Designing a minibinder for a TIR domain-containing protein

The surface that the binder covers is built around a largely hydrophobic target helix, flanked by other helical segments and by loops that carry charged side chains. It belongs to the CD-NTase-associated protein 12/Pycsar effector protein TIR domain-containing protein of Actinomycetes. Every structure and every effect on binding described here is inferred by computation, not observed in an experiment.

Target sequence: MDVERGSRLPSAGPSSRDIFVIHGRDEQVREPFFEFLRAVDLRPLEWEALVSGTGRTSPSLLDVVETALARAGAVVALLTPDDIVQLHPSLHQTGERTVETKPSLQPRPNVLVELGMALGICRDRTIIVEIGDLRPVADLGGINVIRFDGTEHTLGKLVQRLRSAGCPVDEGGNDWRSRRRFANLEAFGRKPE

Starting minibinder, 63 residues: NADERERRVKEGLRELLSPALEPLDDEGYAEAREEFRREFPADAAEIILDVFDEVAAEWRRRR

Co-folded model of the target and the binder:
């Protein structure tokens, strides 16, 4: 058994069913995504458990990277419209971009930090899922963001990205295709007010 | 190696933090910085805060 903790291990296998999920506070979104991952025979795990398990006294950031590479089939980041943000009006400049002059919605800062770490650790196996009307997160050149709307079309894109990341997706049956799982997510229509 | 992985993590963080920090004033930067210090293990927090401070300085120069 190759559980020895060497940096010489090959990349974590395409056979891994473990999917670390980065998410914010929107449980109405998180729960059906976990159910969807299970419906395609994958094992959703909390990304926070991976990072916080490194503790202060022993594991380093490198140990987190090695653990992720040894275990994860992929990382999925669920970007949900959790926070209302706006550049304060007293700081607006002439010609200020329209997105800055009105309130907008953005993922929690901690979600963005965790995604940034994932992109640095296992970029090719990190999948970004945007839900709802979000302030632009960055031009993530070369990374295909899935603008998820709960339809079979975007579910299919997610399955393809999981396969491209090397995950052993079970596409048999029709359970994972059900639109019902995501039919009424409030986040799809959330507005900053 | 460890230095290369830390560099790649800092690059990923910069990609995500730069747009997220743009709407913050000085007080917002200070609050976010302290929250990251509390929520992440110390060695991860150090890396995050290095990037956070670099991005904040860049935005300050642009304004």
């Amino acid at each position: 058994m190759d559980v020895e903790r060497g940096s010489r291990l090959p990349s974590a296998g395409p056979s891994s069913r473990d999917i670390f999920v980065i998410h914010g506070r929107d449980e109405q979104v998180r729960e059906p995504f976990f159910e969807f991952l299970r419906a395609v025979d994958l094992r959703p795990l909390e990304w926070e458990a991976l990072v916080s398990g490194t503790g202060r006294t022993s594991p380093s950031l490198l140990d987190v990277v090695e653990t992720a590479l040894a275990r994860a089939g992929a990382v999925v980041a669920l970007l949900t419209p959790d926070d209302i943000v706006q550049l304060h009006p007293s700081l607006h400049q002439t010609g200020e971009r329209t997105v800055e002059t009105k309130p907008s919605l953005q993922p929690r800062p901690n979600v963005l930090v965790e995604l940034g770490m994932a992109l640095g650790i296992c970029r090719d196996r990190t999948i970004i899922v945007e839900i709802g009307d979000l302030r632009p997160v960055a031009d993530l050149g070369g990374i295909n963001v899935i603008r998820f709307d709960g339809t079979e079309h975007t579910l299919g894109k997610l399955v393809q990205r999981l396969r491209s990341a090397g995950c052993p997706v079970d596409e048999g049956g029709n359970d994972w295709r059900s639109r019902r799982r995501f039919a009424n997510l409030e986040a799809f229509g959330r507005k900053p007010e | 190696n460890a230095d290369e992985r830390e560099r790649r993590v800092k690059e990923g963080l910069r990609e995500l933090l730069s747009p997220a920090l743009e709407p913050l004033d000085d007080e917002g930067y200070a609050e976010a910085r302290e929250e990251f210090r509390r929520e992440f293990p110390a060695d991860a927090a150090e890396i995050i805060l290095d990037v956070f401070d670099e991005v904040a300085a860049e935005w300050r120069r642009r304004r």

The binder's first helix lies along the target helix from Leu112 to Ile121 and reaches toward target Arg135. Its second helix meets target Pro109 and Asn110, and its third touches target Leu61 and Val113. Each variant applies one or two swaps to the running best, which begins as the starting design.

1. Val9→Met + Asp43→Glu. Binder Val9, in the first helix, rests against target Met117, Gly120 and Ile121, while Asp43, in the third, hydrogen-bonds to the backbone of target Leu61. Predicted affinity falls sharply, and the variant is dropped. The binder has no reliable placement on the target. Both side chains grow longer, and this pair alone cannot show which is responsible.

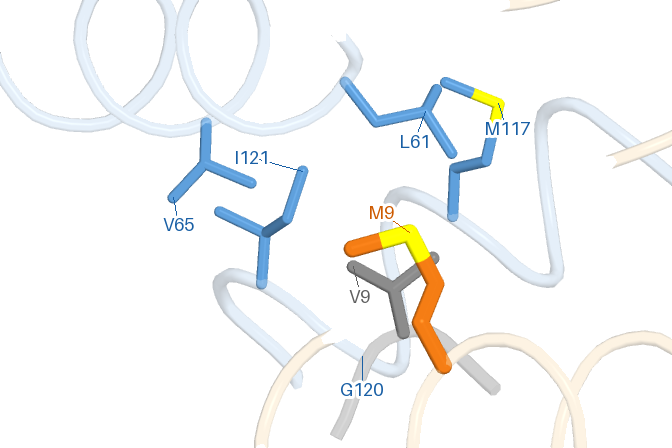
Val9→Met, with the old side chain in gray, the new one in orange and target residues, including Met117, Gly120 and Ile121, in blue. Throughout, dashed lines are the polar contacts of just the one model drawn; the discussion ignores those that don't recur across predictions.

2. Arg5→Glu + Leu17→Val. In the binder's first helix, Arg5 touches target Leu62 and Leu17 touches target Val113. The pair is expected to reduce affinity greatly and is not kept. No dependable complex emerges. Glutamate may be repelled by nearby target Asp63 and Glu66, and valine may be too short to replace leucine.

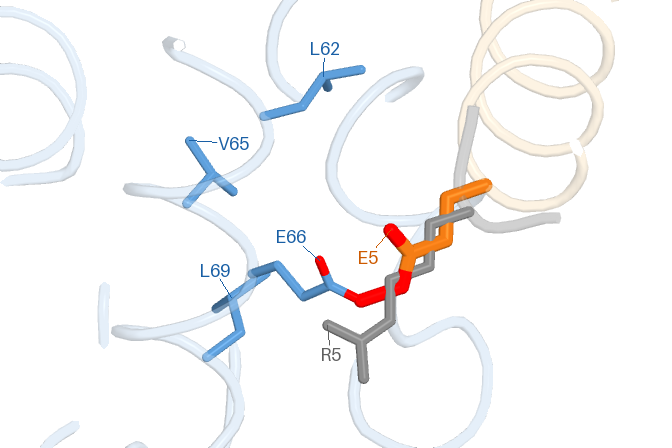
Arg5→Glu beside target Leu62, Val65, Glu66 and Leu69.

3. Glu15→Ala + Phe40→Ile. Binder Glu15, in the first helix, forms a salt bridge with target Arg123, and Phe40, in the loop after the second helix, covers target Val113 and Glu114. Computed binding goes down, so the starting design stays. The new contacts are uncertain, but losing either the charge pair or the broad aromatic face could explain the result.

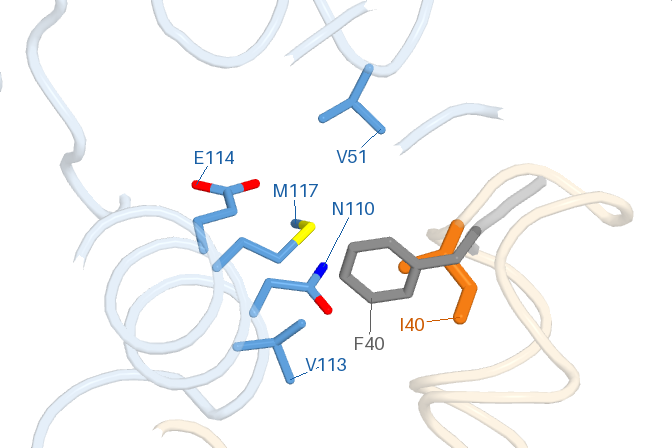
Phe40→Ile with target Asn110, Val113, Glu114 and Met117.

4. Pro23→Gln. This proline, in the loop after the binder's first helix, leans on target Arg135. Predicted affinity is lower, and proline is retained. Glutamine still touches Arg135, but that arginine loses its hydrogen bond to the backbone of binder Pro19 and its salt bridge with binder Glu22. Proline's rigid ring probably holds these neighbors in position.

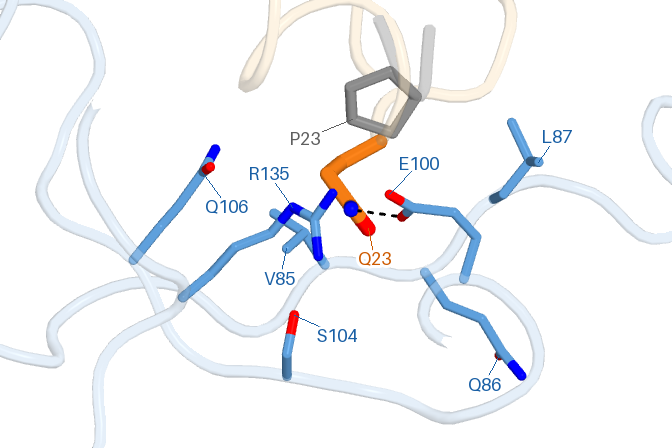
Pro23→Gln near target Val85, Gln86 and Arg135.

5. Val9→Met. The binder valine that meets target Met117, Gly120 and Ile121 now changes alone. Predicted affinity is far lower, and the swap is discarded. With no trustworthy bound structure, the likely reading is that the two helices approach too closely to admit methionine. This swap would suffice to explain variant 1.

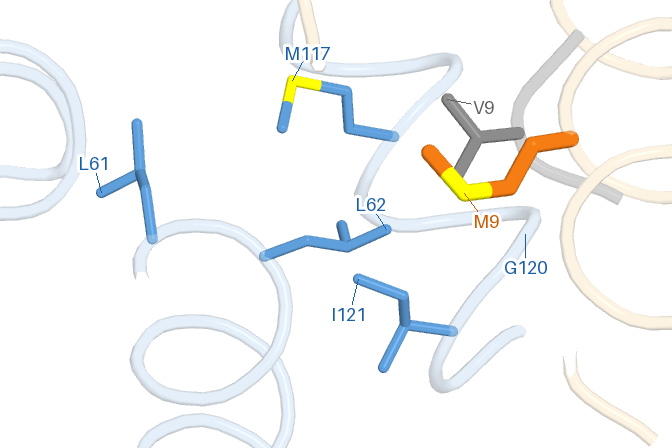
Val9→Met among target Leu62, Met117, Gly120 and Ile121.

6. Arg8→Tyr + Glu15→Gln. On the binder's first helix, Arg8 lies over target Gly120 and Glu15 pairs with target Arg123. Together the swaps are expected to reduce affinity, and neither is adopted. The binder's position becomes uncertain. As in variant 3, the charge at position 15 is gone, which suggests that the salt bridge matters, although neither variant isolates it.

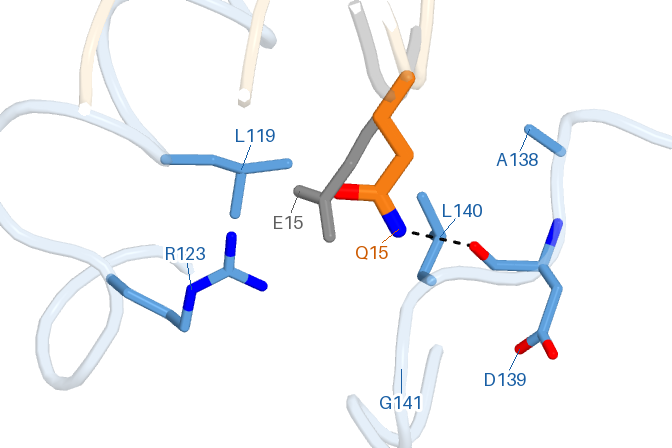
Glu15→Gln near target Leu119, Arg123 and Leu140.

7. Phe40→Gln. The ring of this binder loop residue sits on target Val113 and Glu114. Computed binding goes down steeply, leaving the running best unchanged. No convincing bound arrangement is found. A polar amide is probably a poor substitute for a ring that covers hydrophobic surface, because burying it costs hydrogen bonds to water.

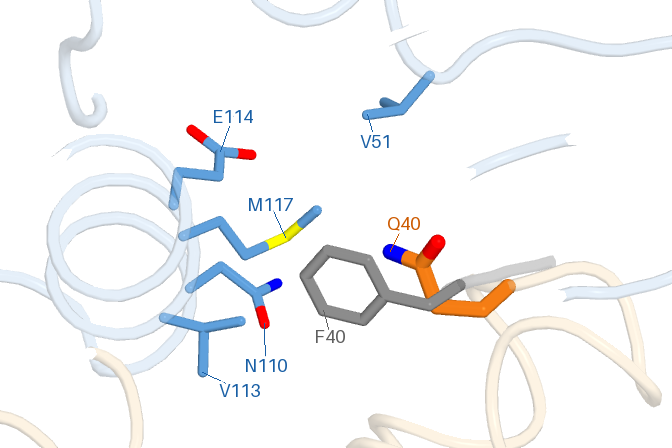
Phe40→Gln with target Val51, Val113, Glu114 and Met117.

8. Glu39→Leu. Binder Glu39, in the second helix, touches target Asn110 and hydrogen-bonds to it. Predicted affinity falls, and the swap is set aside. Leucine makes no lasting target contact, and neighboring binder Phe40 loses touch with target Glu114. A hydrocarbon side chain cannot replace the hydrogen bond, which may have steadied this edge of the interface.

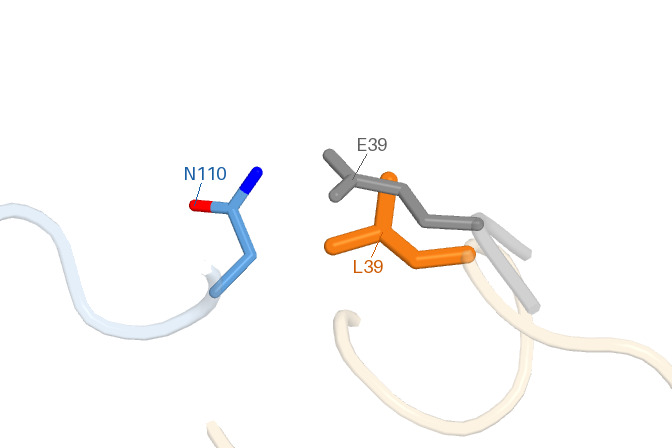
Glu39→Leu beside target Asn110.

9. Leu24→Gln + Phe40→Trp. Of these binder loop residues, Leu24 has no stable target contact and Phe40 covers target Val113 and Glu114. Predicted affinity rises, and the pair becomes the running best. Gln24 also stays clear of the target. Trp40 keeps the old contacts, adds target Leu61, Asn110 and Met117, and hydrogen-bonds to Asn110. Its larger ring and NH donor plausibly explain the gain, but neither swap is tested alone.

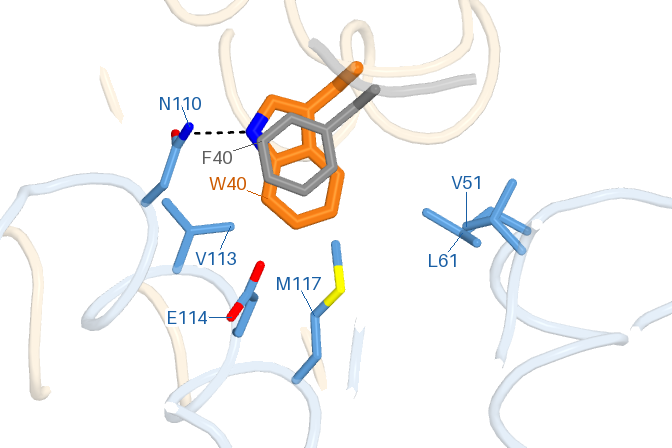
Phe40→Trp among target Leu61, Asn110, Val113, Glu114 and Met117.

10. Asp43→Glu. In the running best, binder Asp43 touches target Ser60 and hydrogen-bonds to the backbone of target Leu61. The swap is expected to reduce affinity, so aspartate stays. Glutamate still meets Ser60 but loses the hydrogen bond, and binder Ile47 parts from target Leu62. The extra methylene probably carries the carboxylate past its backbone partner.

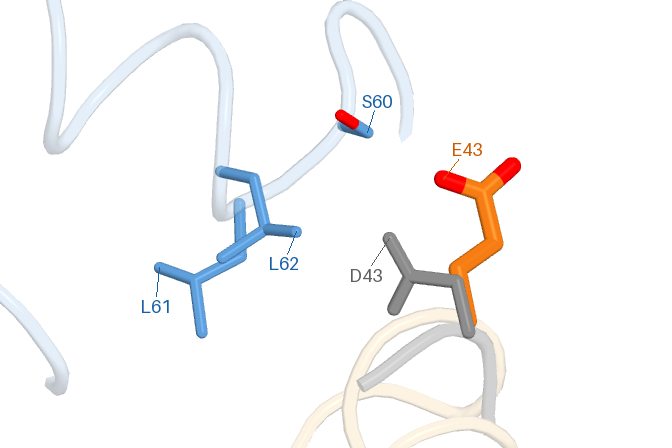
Asp43→Glu next to target Ser60, Leu61 and Leu62.

11. Leu17→Asn + Glu39→Ala. Binder Leu17 rests on target Val113, while Glu39 now only grazes target Asn110. Predicted affinity is much lower, and both swaps are dropped. The complex cannot be modelled with confidence. A polar group facing Val113 is the likelier cause, though position 17 again changes with a partner, as in variant 2.

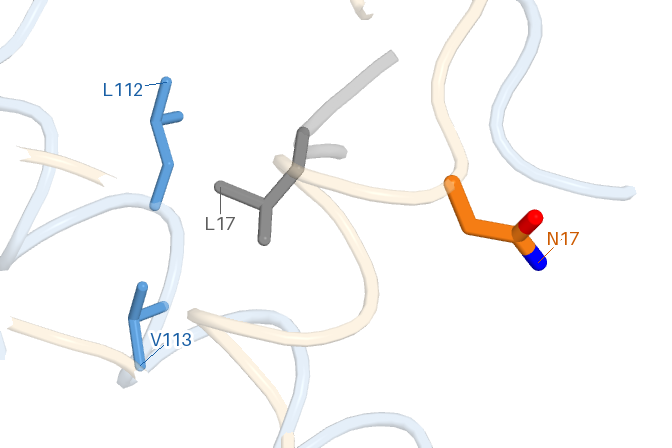
Leu17→Asn near target Leu112 and Val113, with the variant laid onto the earlier design's pose.

12. Leu16→Ala + Asp43→Glu. Binder Leu16, in the first helix, contacts target Leu112, Leu115, Gly116, Leu119 and Leu140, and Asp43 engages target Ser60 and the Leu61 backbone. Computed binding is essentially unchanged, and the running best stands. Ala16 keeps only Leu115, Glu43 just brushes Ser60, and binder Leu17 gains target Leu112. Since Asp43→Glu alone lowers predicted affinity, these contacts do not readily explain the tie.

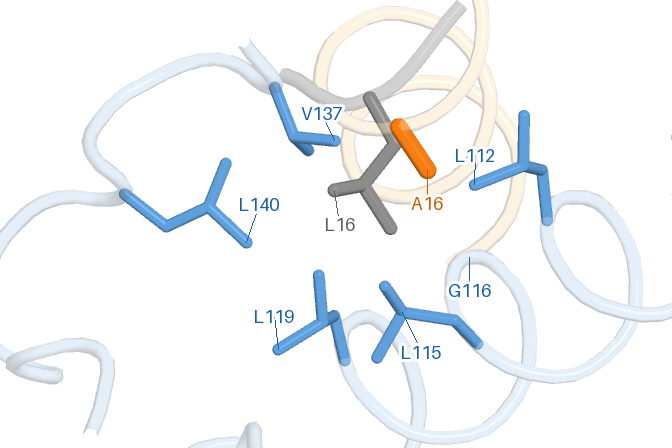
Leu16→Ala among target Leu112, Leu115, Gly116, Leu119 and Leu140.

13. Ile47→Val + Ile48→Gly. In the binder's third helix, Ile47 touches target Leu62, and Ile48 touches target Val113 and Met117. Predicted affinity falls a long way, so both isoleucines remain. The variant finds no reliable seat on the target. Both swaps remove hydrophobic bulk, and glycine may also destabilize the helix.

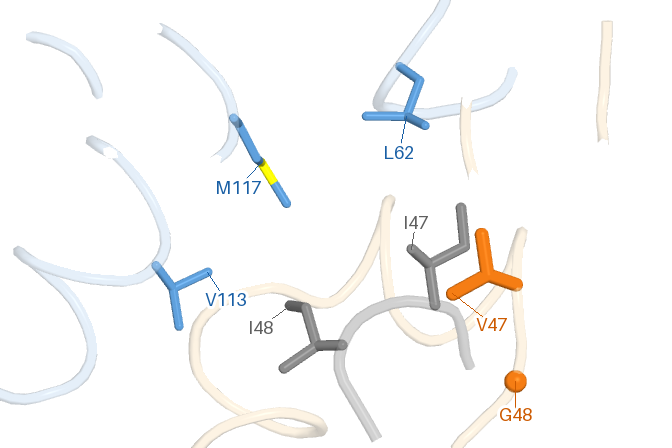
Ile47→Val + Ile48→Gly near target Leu62, Val113 and Met117, with the variant laid onto the earlier design's pose.

14. Asp25→Gly. Binder Asp25, in the loop after the first helix, lies against target Leu91. Computed binding goes down sharply, and the swap is rejected. Glycine loses that contact and the binder shifts. Its Ala32 reaches target Pro109, but its Arg5 loses target Leu62 and a salt bridge with Asp63, and its Glu39 approaches the like charges of target Glu48 and Glu114. A more flexible loop may allow this rearrangement.

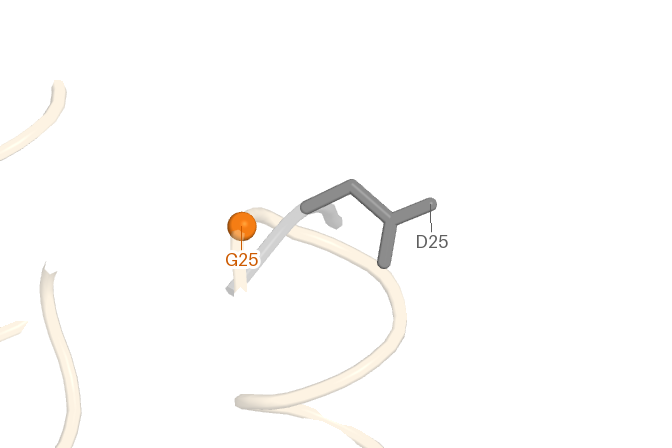
Asp25→Gly, with the old binder laid onto the new pose and no target residue close enough to draw.

15. Ala44→Leu. This small residue in the binder's third helix touches target Leu61. The swap is expected to enhance affinity and joins the running best. Leucine reaches target Val51, Leu61, Leu62 and Met117, apparently filling hydrophobic space that alanine leaves open. Elsewhere, binder Pro23 gains target Gln86, while binder Leu16, Trp40 and Ile48 lose target Leu140, Leu61 and Met117, respectively. The new packing seems to outweigh those losses.

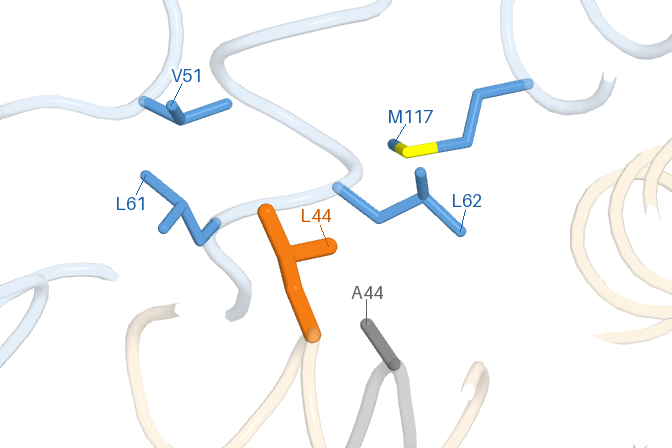
Ala44→Leu among target Val51, Leu61, Leu62 and Met117.

16. Ala32→Leu. Binder Ala32, in the second helix, has no persistent target contact in the running best. Predicted affinity is higher, and the swap is carried forward. Leucine reaches target Pro109, while binder Pro23 gives up target Gln86. Covering the nonpolar proline ring probably extends the buried hydrophobic surface.

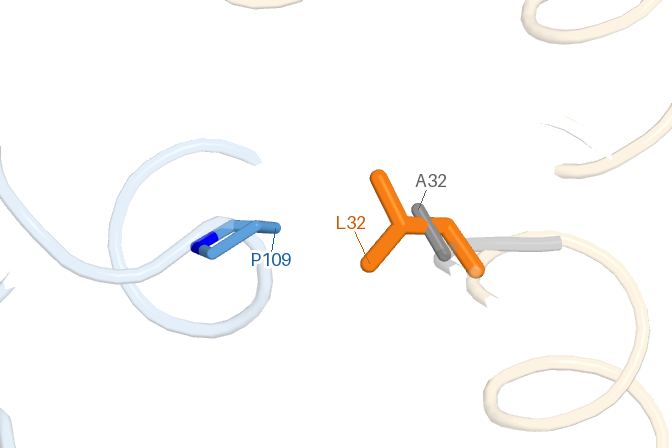
Ala32→Leu beside target Pro109.

The best design overall carries Leu24→Gln + Ala32→Leu + Phe40→Trp + Ala44→Leu. Its predicted affinity is far higher than that of the starting design, and its interface is modelled with confidence.

Final sequence: NADERERRVKEGLRELLSPALEPQDDEGYAELREEFRREWPADLAEIILDVFDEVAAEWRRRR

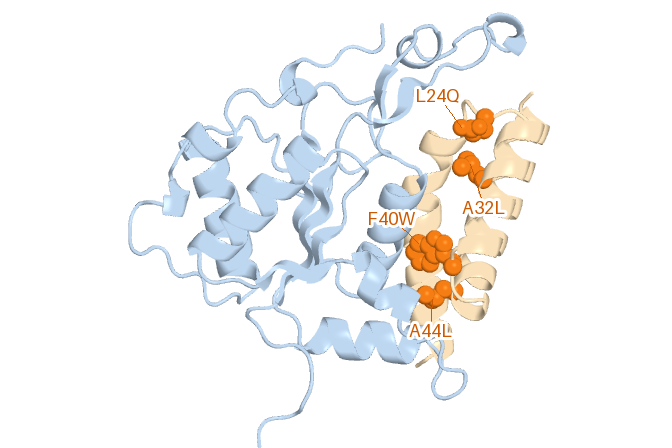
The whole final complex, with the target in pale blue, the binder in pale orange and the side chains that differ from the start as orange spheres.

The predictions favor a binder that covers the hydrophobic face around target Val113 and Met117 with side chains sized to fit. Binder Val9, Leu13, Leu17, Phe36, Trp40, Leu44 and Ile48 form that core. Position 9 favors compact valine over methionine, and position 40 favors an aromatic ring, with tryptophan in the best design. Leucine is preferred to alanine at position 44, facing target Val51, Leu61 and Leu62, and at position 32, facing target Pro109. Binder Leu16 appears more tolerant, on the evidence of one paired swap.

Around the core, the predictions favor precisely placed polar groups: short binder Asp43 at the backbone of target Leu61, probably Glu15 opposite target Arg123 and Arg5 near target Asp63 and Glu66, and, at least in the starting design, Glu39 beside target Asn110. They argue against replacing binder Pro23 with glutamine or Asp25 with glycine, putting polar side chains against target Val113, and stripping hydrophobic bulk from the binder's third helix.